# Mutating an antibody Fv against a peptidylprolyl isomerase

Target, a peptidylprolyl isomerase: MGVTKTTHQEGSGAQPTAGQTVTIEYTGYLKDTSKPDNKGKQFDSSVGKSDFVVQIGVGKVIQGWDEGVTQMKVGEKATLDITADYGYGARGFPGAIPPNSDLIFDVHLKNVK

Starting Fv, with heavy (HC) and light (LC) chains each numbered sequentially: VH: QVQLQESGPGLVAPSQSLSITCTVSGFSYMLLTDNWVRQPPGKGLEWLGMIGNTGRLTYNSALKSRLSISKDNSKSQVFLKMNSLHTDDTARYYCARQEEGVRLYWGQGTTVTVSS VL: DIVLTQSPASLSASVGETVTITCRASGNIDSDLAWYQQKQGKSPQLLVYYASNLADGVPSRFSGSGSGTQYSLKINSLQPDDFGSYYCQHASIDERTFGGGTKLEIK

This is the structural model for those sequences.
């Protein structure tokens, strides 16, 4: 339950702490265990667009990110496997994320400040 | 308690361009969309397009060639530009934000009249 | 592109009656459908999301139903405050198409 991080590329930089601002490139998928890498329908991505800049560890993102990203180091690429209660819960996000959806995120932590 | 306020030109001549600014107050969330919707007098709602927090853009395919949506997160502003105006573009223009969960917020809208 | 056909275009009913408004999609939309109420002179307000879930603060006499290509909004025990226009919307990450609307008049 919660979030599981699988590292694909190690980072060598700083590890963010709660309250710091992170710069992230990501792609989010609905989790579908019938699909390769459990990646179902893609619902969001910053790839090829502006990077996502946000204060981490303070409830401005889903709980799976607050807990998962603060385990990363700058330069790291990882997959976050997030249970629905650490995601958008029973309400989901209409038009993108159905109720009670588990999520898969590919994340690249680019900067912490 | 997100609040949105549209600011536009009121009256614009045909063949000119329309620019509307939506000022949004409140927290920024990871997954959100800012939407532009218009309503001609006495008619229904027409979705124009949307922009996500990271800049992901989607447009109404029928209007895509005339539309440009952008945002400036440092100023908390979302912009709509529409080129080559016709009198049929006369409408009330709204911005609306969908954010985390099912929170949907609308501005009051601003009326744009396209007339000679 | 998904086209939503909403019917009826207008409807008159008395206080206390039950009315149903329908929305048909040109293709399967997987319950990515919202219902909005718009009172004259005001911005639209969300009633139903994901086809059948009531938005916060919406009275339980409203209900949404449907799947695939066929969707309905039902209003039980119609009240004077229900006067206005109703719109269905296909609300996905790729498009937010509205139906043509239904004007509900209370006799």
């Amino acid at each position: 339950m919660g979030v599981t991080k699988t590292t694909h590329q190690e980072g060598s930089g700083a590890q963010p702490t709660a309250g710091q601002t992170v710069t992230i490139e990501y792609t989010g998928y609905l989790k579908d265990t019938s699909k390769p890498d459990n990646k179902g329908k893609q619902f969001d991505s910053s790839v090829g667009k502006s990077d996502f800049v946000v204060q981490i560890g303070v409830g401005k993102v889903i709980q799976g990110w607050d807990e998962g990203v603060t385990q990363m180091k700058v330069g790291e690429k990882a997959t976050l496997d997030i249970t629905a209660d650490y995601g958008y819960g029973a309400r989901g996000f209409p038009g993108a994320i159905p109720p009670n959806s588990d999520l898969i995120f590919d994340v690249h932590l680019k900067n912490v400040k | 308690q997100v609040q949105l306020q549209e600011s536009g030109p009121g009256l614009v001549a045909p063949s000119q361009s329309l620019s509307i600014t939506c000022t949004v107050s409140g927290f920024s969330y990871m997954l959100l969309t800012d939407n532009w919707v218009r309503q001609p007098p006495g008619k229904g709602l027409e979705w124009l397009g949307m922009i996500g927090n990271t800049g992901r853009l989607t447009y109404n395919s029928a209007l895509k060639s005339r539309l440009s949506i952008s945002k400036d997160n440092s100023k908390s502003q979302v912009f709509l530009k529409m080129n080559s105006l016709h009198t049929d573009d006369t409408a009330r223009y709204y911005c609306a934000r969908q954010e985390e969960g099912v929170r949907l917020y609308w501005g009051q809208g601003t009326t744009v009249t396209v007339s000679s | 592109d998904i086209v939503l056909t909403q019917s009826p275009a207008s409807l008159s009913a008395s206080v206390g009656e039950t009315v149903t408004i329908t929305c048909r999609a040109s293709g399967n939309i997987d319950s990515d459908l919202a219902w909005y109420q718009q009172k004259q002179g005001k911005s639209p307000q969300l009633l139903v999301y994901y086809a059948s879930n009531l938005a916060d603060g919406v009275p339980s006499r409203f209900s949404g139903s449907g799947s695939g290509t066929q969707y309905s909004l039902k209003i039980n025990s119609l009240q004077p405050d229900d006067f206005g226009s109703y719109y269905c919307q296909h609300a996905s990450i790729d498009e937010r198409t509205f139906g043509g609307g239904t004007k509900l008049e209370i006799k």

All complexes described here were modelled, and the binding outcomes drawn from them are predictions rather than measurements.

## 1. LC Tyr49→Trp

LC Tyr49→Trp decreased predicted affinity relative to the starting design. This framework tyrosine had rested against target Pro94, whereas the mutant had no reliable binding pose. The larger indole may have been hard to fit beside the proline.

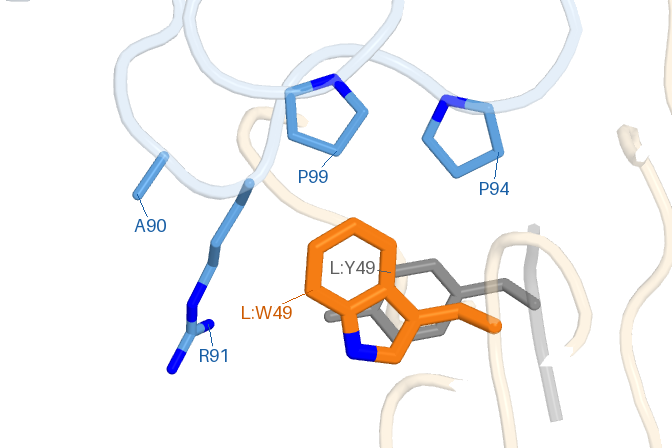
LC Tyr49→Trp near target Arg91 and Pro94, with the old side chain gray, the new one orange and target residues blue. Dashes in these pictures mark polar contacts in a single prediction; the discussion ignores those that don't recur across predictions.

## 2. HC Leu31→Tyr

The predicted effect of HC Leu31→Tyr was negative. In CDR-H1, the leucine had nestled among target Asp44, Tyr88, Phe93 and Ile97. The mutant's placement was uncertain, perhaps because a long, rigid phenol could not enter this largely hydrophobic pocket.

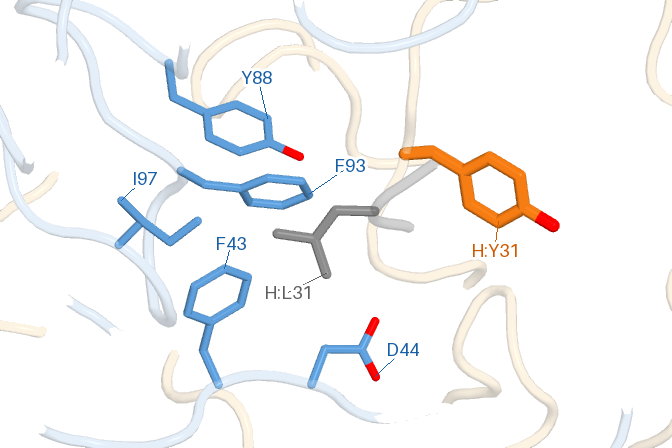
HC Leu31→Tyr with target Phe43, Asp44, Tyr88, Phe93 and Ile97.

## 3. HC Asn53→Phe + HC Glu100→Asp

Predicted affinity decreased with HC Asn53→Phe + HC Glu100→Asp. Asn53 in CDR-H2 had only grazed target Phe52, and Glu100 in CDR-H3 had grazed target Phe93. No dependable pose emerged, so the added bulk and the shortened acid could not be judged separately. The starting design remained the best so far.

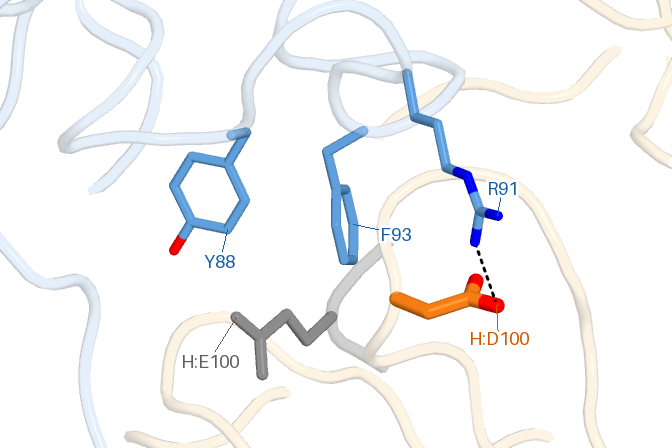
HC Glu100→Asp with target Tyr88, Arg91 and Phe93.

## 4. HC Leu32→Met + HC Gly52→Trp

HC Leu32→Met + HC Gly52→Trp produced a large increase in predicted affinity. Position 32 in CDR-H1 stayed at the fringe of target Phe93. In CDR-H2, Gly52 had made no lasting contact, but the tryptophan lay against that same phenylalanine. Covering an aromatic ring with another was a plausible source of the gain, although neither mutation was tested alone.

The light chain's contacts also shifted. LC Ala91 and Ile93 lost their backbone hydrogen bonds to target Gly95, while LC Asp32 gained a bond to that glycine's backbone. LC Tyr50 bonded to the backbone of target Phe93, and LC Tyr49 reached target Arg91. With both mutations carried forward, this became the best design so far.

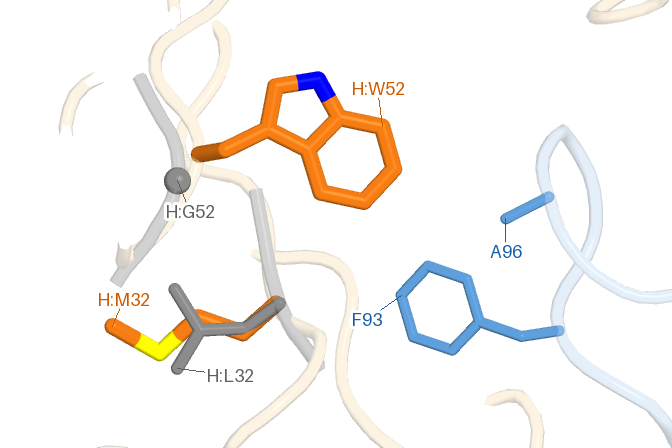
HC Leu32→Met + HC Gly52→Trp with target Phe93 and Ala96.

## 5. HC Met32→Ile

With HC Met32→Ile, predicted affinity decreased sharply from that of the new best design. Both side chains merely brushed target Phe93, so the contacts did not explain the loss. Isoleucine's branching close to the backbone may have disturbed the shape of CDR-H1.

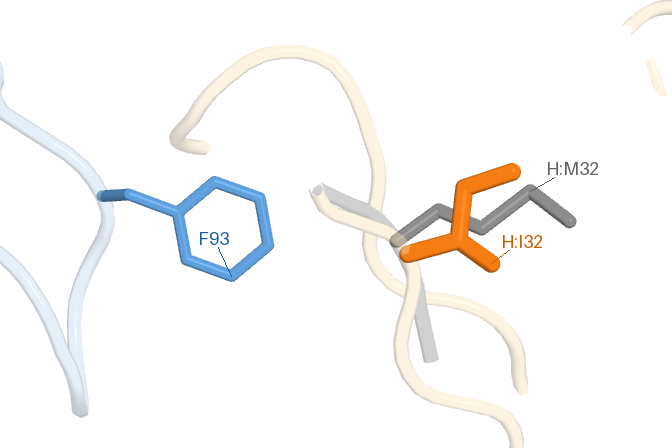
HC Met32→Ile beside target Phe93.

## 6. HC Leu31→Tyr

Tried in the new background, HC Leu31→Tyr had a strongly negative predicted effect. The leucine's pocket now included target Phe43 as well as Asp44, Tyr88, Phe93 and Ile97. Tyrosine again left the complex without a trustworthy pose, consistent with a space too tight for its ring.

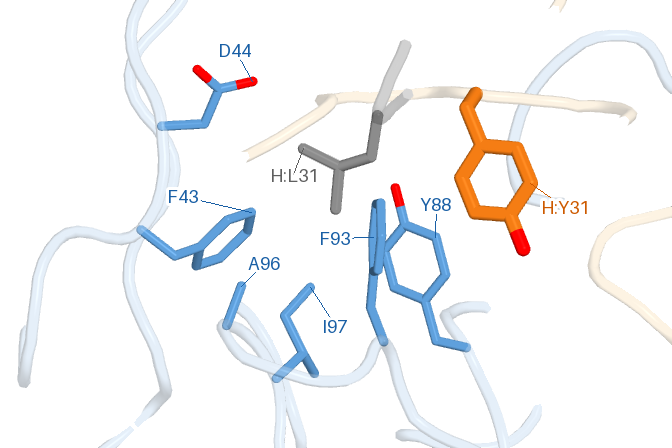
HC Leu31→Tyr among target Phe43, Tyr88, Phe93 and Ile97.

## 7. HC Leu31→Ile + LC Ala91→Tyr

A large decrease in predicted affinity followed HC Leu31→Ile + LC Ala91→Tyr. The first mutation reshaped the side chain in the aromatic pocket. The second put a bulky ring in CDR-L3, where alanine had lightly touched target Pro94 and Gly95. The binding arrangement was unresolved, and either mutation could have been responsible.

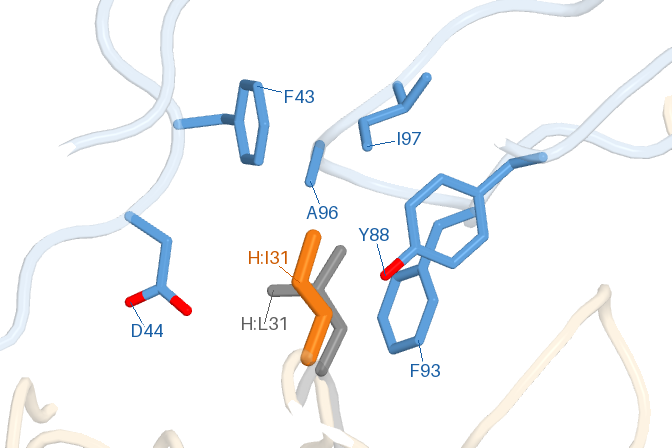
HC Leu31→Ile with target Phe43, Tyr88, Phe93 and Ile97.

## 8. HC Met30→Leu

HC Met30→Leu increased predicted affinity. This CDR-H1 methionine had sat among target Tyr26, Phe52, Val61, Trp65 and Phe105. Leucine gave up Val61 but kept the aromatic partners. Being more compact and less flexible, it may have fitted their rings with less loss of conformational freedom. The mutation was kept in the best design so far.

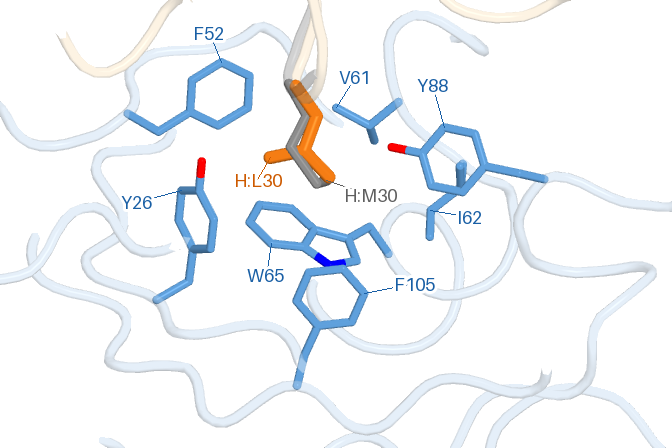
HC Met30→Leu with target Tyr26, Phe52, Val61, Trp65 and Phe105.

## 9. LC Ser92→Met

The predicted effect of LC Ser92→Met was strongly negative. The CDR-L3 serine had skimmed target Lys41, and methionine skimmed Gly95 instead. Elsewhere, HC Tyr29, HC Leu30 and LC Ala91 gained contact with target Lys60, Val61 and Pro94, respectively. However, HC Gly101 lost its backbone hydrogen bond to target Arg91, and LC Tyr49 left Pro94. The longer side chain seemed to shift the interface without finding a pocket of its own.

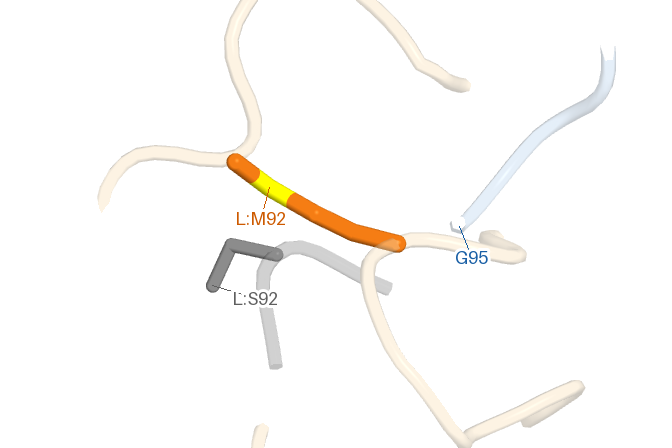
LC Ser92→Met near target Gly95.

## 10. HC Gln98→Leu

HC Gln98→Leu greatly decreased predicted affinity. The CDR-H3 glutamine had both leaned on target Phe93 and hydrogen-bonded to the backbone of Pro94. Leucine preserved only the nonpolar contact, and LC Tyr50 lost touch with target Pro98. New bonds from LC Ala91 and Arg96 to the backbone of target Gly95 and Pro94 did not compensate, suggesting that the glutamine's amide helped position this target loop.

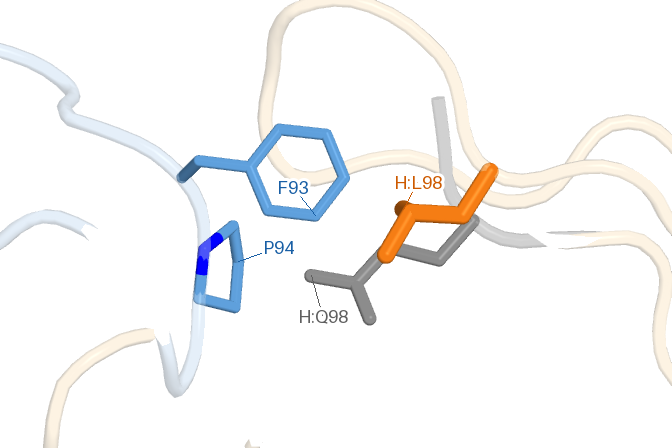
HC Gln98→Leu with target Phe93 and Pro94.

## 11. LC Tyr49→Asp

Predicted affinity decreased steeply with LC Tyr49→Asp. Tyrosine had lain against target Arg91 and Pro94, while aspartate made no persistent contact despite the arginine's opposite charge. LC Asp32 picked up Pro94 and LC Tyr50 picked up Arg91, but CDR-H3 loosened: HC Glu100 lost contact with target Tyr88, and HC Gly101 and Val102 with Arg91. The short acid probably could not replace the ring's broad surface.

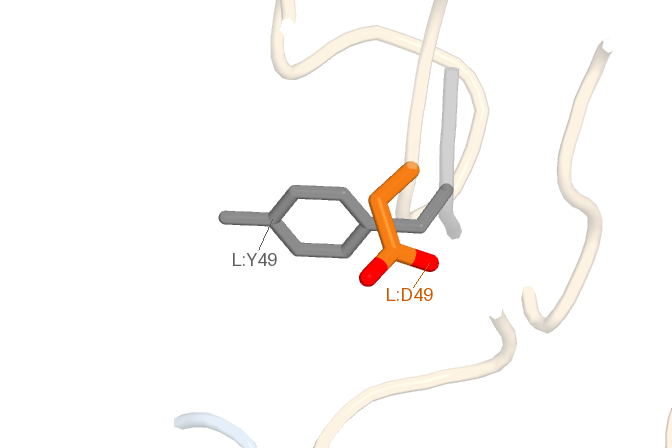
LC Tyr49→Asp, with the old binder laid onto the new pose and no target residue close enough to be drawn.

## 12. HC Leu31→Gln + LC Asp32→Glu

For HC Leu31→Gln + LC Asp32→Glu, the predicted effect was strongly negative. A polar amide replaced the leucine in the hydrophobic pocket, and the CDR-L1 acid that had bonded to the backbone of target Gly95 grew longer. Either could have been disruptive, and without a credible pose the two could not be disentangled.

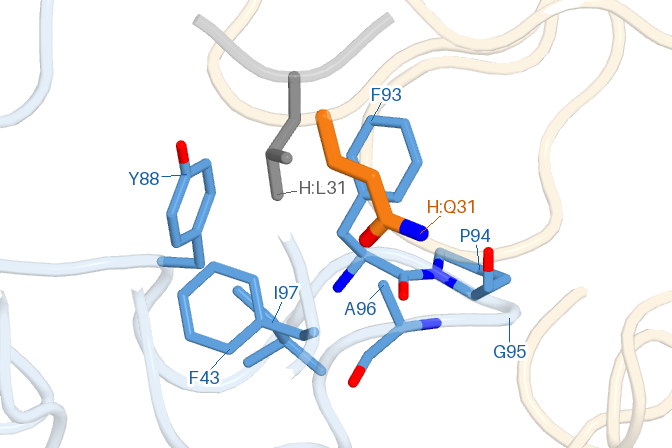
HC Leu31→Gln, laid onto the earlier design's pose, with target Phe43, Tyr88, Phe93 and Ile97.

## 13. LC Ala91→Val

LC Ala91→Val left predicted affinity essentially unchanged. Valine turned a glancing contact with target Pro94 into a firm one, and LC Ile93 met target Phe43, but LC Tyr49 lost Arg91. These changes may have cancelled out. The best design so far kept its alanine.

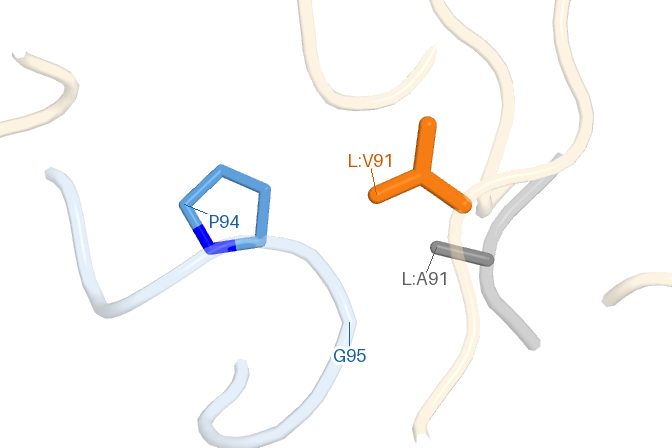
LC Ala91→Val with target Pro94 and Gly95.

## 14. LC Tyr49→Gln

LC Tyr49→Gln had a negative predicted effect. Glutamine made only faint contact with target Arg91 and Pro94, and the backbone hydrogen bond from HC Gly101 to Arg91 disappeared. Since tryptophan and aspartate had also fared worse, this position appeared to favor a flat ring of tyrosine's size.

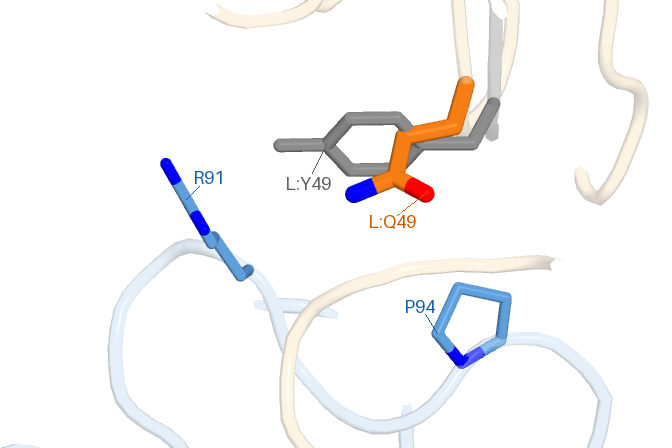
LC Tyr49→Gln with target Arg91 and Pro94.

## 15. HC Leu31→Ile

On its own, HC Leu31→Ile caused a large decrease in predicted affinity. Isoleucine still met target Phe43, Tyr88 and Phe93 but lost Asp44 and Ile97. HC Glu100 also parted from target Tyr88, and HC Gly101 from Arg91. Because the two side chains are isomers, the pocket seemed to select for shape as well as hydrophobicity, which also fitted the tyrosine mutants.

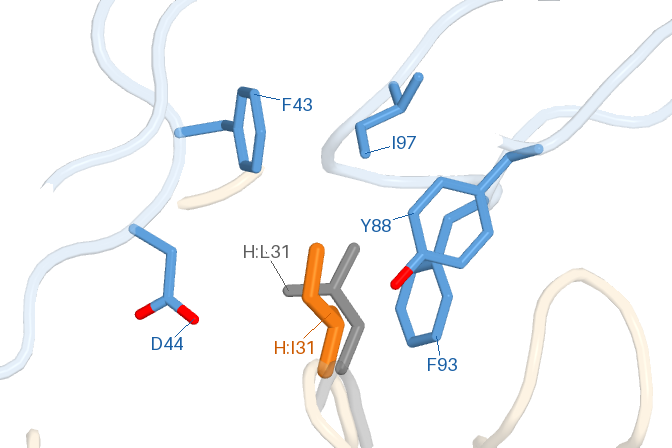
HC Leu31→Ile with target Phe43, Asp44, Tyr88, Phe93 and Ile97.

## 16. HC Thr54→Ser

Predicted affinity increased with HC Thr54→Ser. The CDR-H2 threonine had hovered near target Tyr26, Asp44, Ser45, Ser46, Lys49 and Ser50 without engaging any firmly. Serine formed a hydrogen bond to Asp44, possibly because removing the methyl group let the hydroxyl turn toward the acid. This mutant became the best design so far.

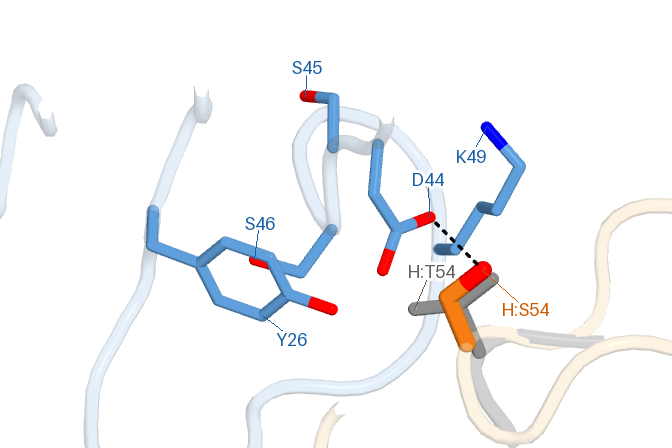
HC Thr54→Ser with target Tyr26, Asp44, Ser45, Ser46 and Lys49.

## 17. LC Tyr50→Met + LC Asp56→Thr

Together, LC Tyr50→Met + LC Asp56→Thr had a strongly negative predicted effect. In CDR-L2, the tyrosine had hydrogen-bonded to the backbone of target Phe93 and Ile97 while covering Phe93, Pro94, Pro98 and Pro99. Methionine retained only Pro94 and Pro99. Threonine reduced the aspartate's salt bridge with target Arg91 to a slight touch. HC Glu100 again lost target Tyr88, and HC Gly101 lost Arg91. Both mutations removed polar interactions, so neither could be singled out.

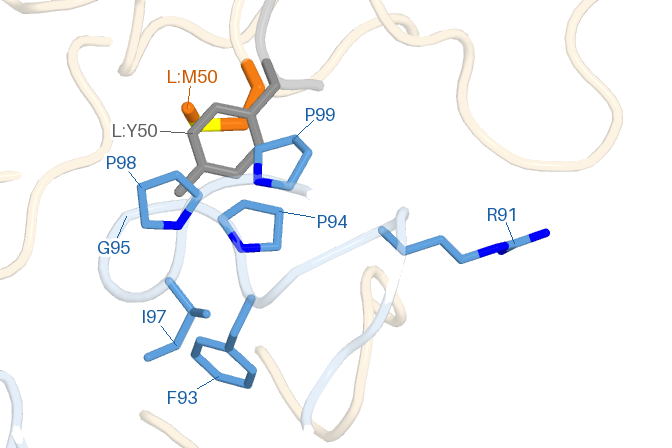
LC Tyr50→Met with target Phe93, Pro94, Ile97, Pro98 and Pro99.

## The best design and the target's preferences

Mutant 16 was the best overall, carrying HC Met30→Leu + HC Leu32→Met + HC Gly52→Trp + HC Thr54→Ser. Its interface was modelled with confidence, and its predicted affinity was far higher than that of the starting design.

Final sequence: VH: QVQLQESGPGLVAPSQSLSITCTVSGFSYLLMTDNWVRQPPGKGLEWLGMIWNSGRLTYNSALKSRLSISKDNSKSQVFLKMNSLHTDDTARYYCARQEEGVRLYWGQGTTVTVSS VL: DIVLTQSPASLSASVGETVTITCRASGNIDSDLAWYQQKQGKSPQLLVYYASNLADGVPSRFSGSGSGTQYSLKINSLQPDDFGSYYCQHASIDERTFGGGTKLEIK

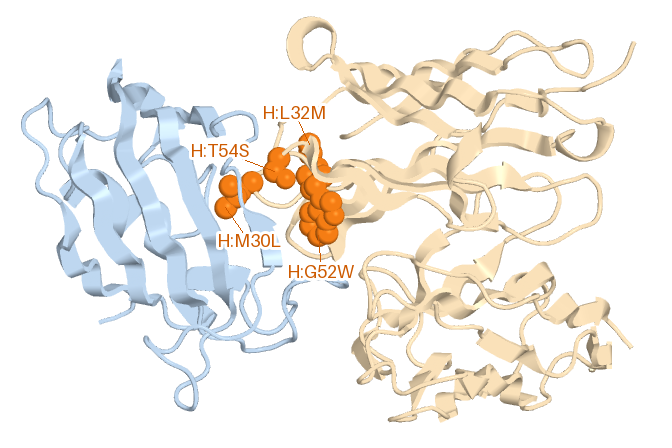
The final complex, with the target pale blue, the binder pale orange and side chains that differ from the start as orange spheres.

The predictions favored two leucines in the target's aromatic pockets: HC Leu30 against Tyr26, Phe52, Trp65 and Phe105, and HC Leu31 against Phe43, Tyr88, Phe93 and Ile97. They also favored the pairing of HC Met32 with HC Trp52, whose ring covered target Phe93 and Ala96, and a small hydroxyl at HC 54 for target Asp44.

Along the target loop from Arg91 to Pro99, the preferred design combined flat surfaces with hydrogen bonds. LC Tyr49 and Tyr50 supplied the rings, and HC Gln98, LC Asp32 and LC Tyr50 bonded to the target's backbone. Target Arg91 was held by LC Asp56 and the backbone of HC Gly101, whose bond vanished in several mutants with lower predicted affinity.

The predictions argued against tyrosine at HC 31, isoleucine at HC 31 or 32, methionine at LC 92, swapping the amide of HC Gln98 for a nonpolar group, and replacing LC Tyr49 with a larger ring or a smaller polar side chain.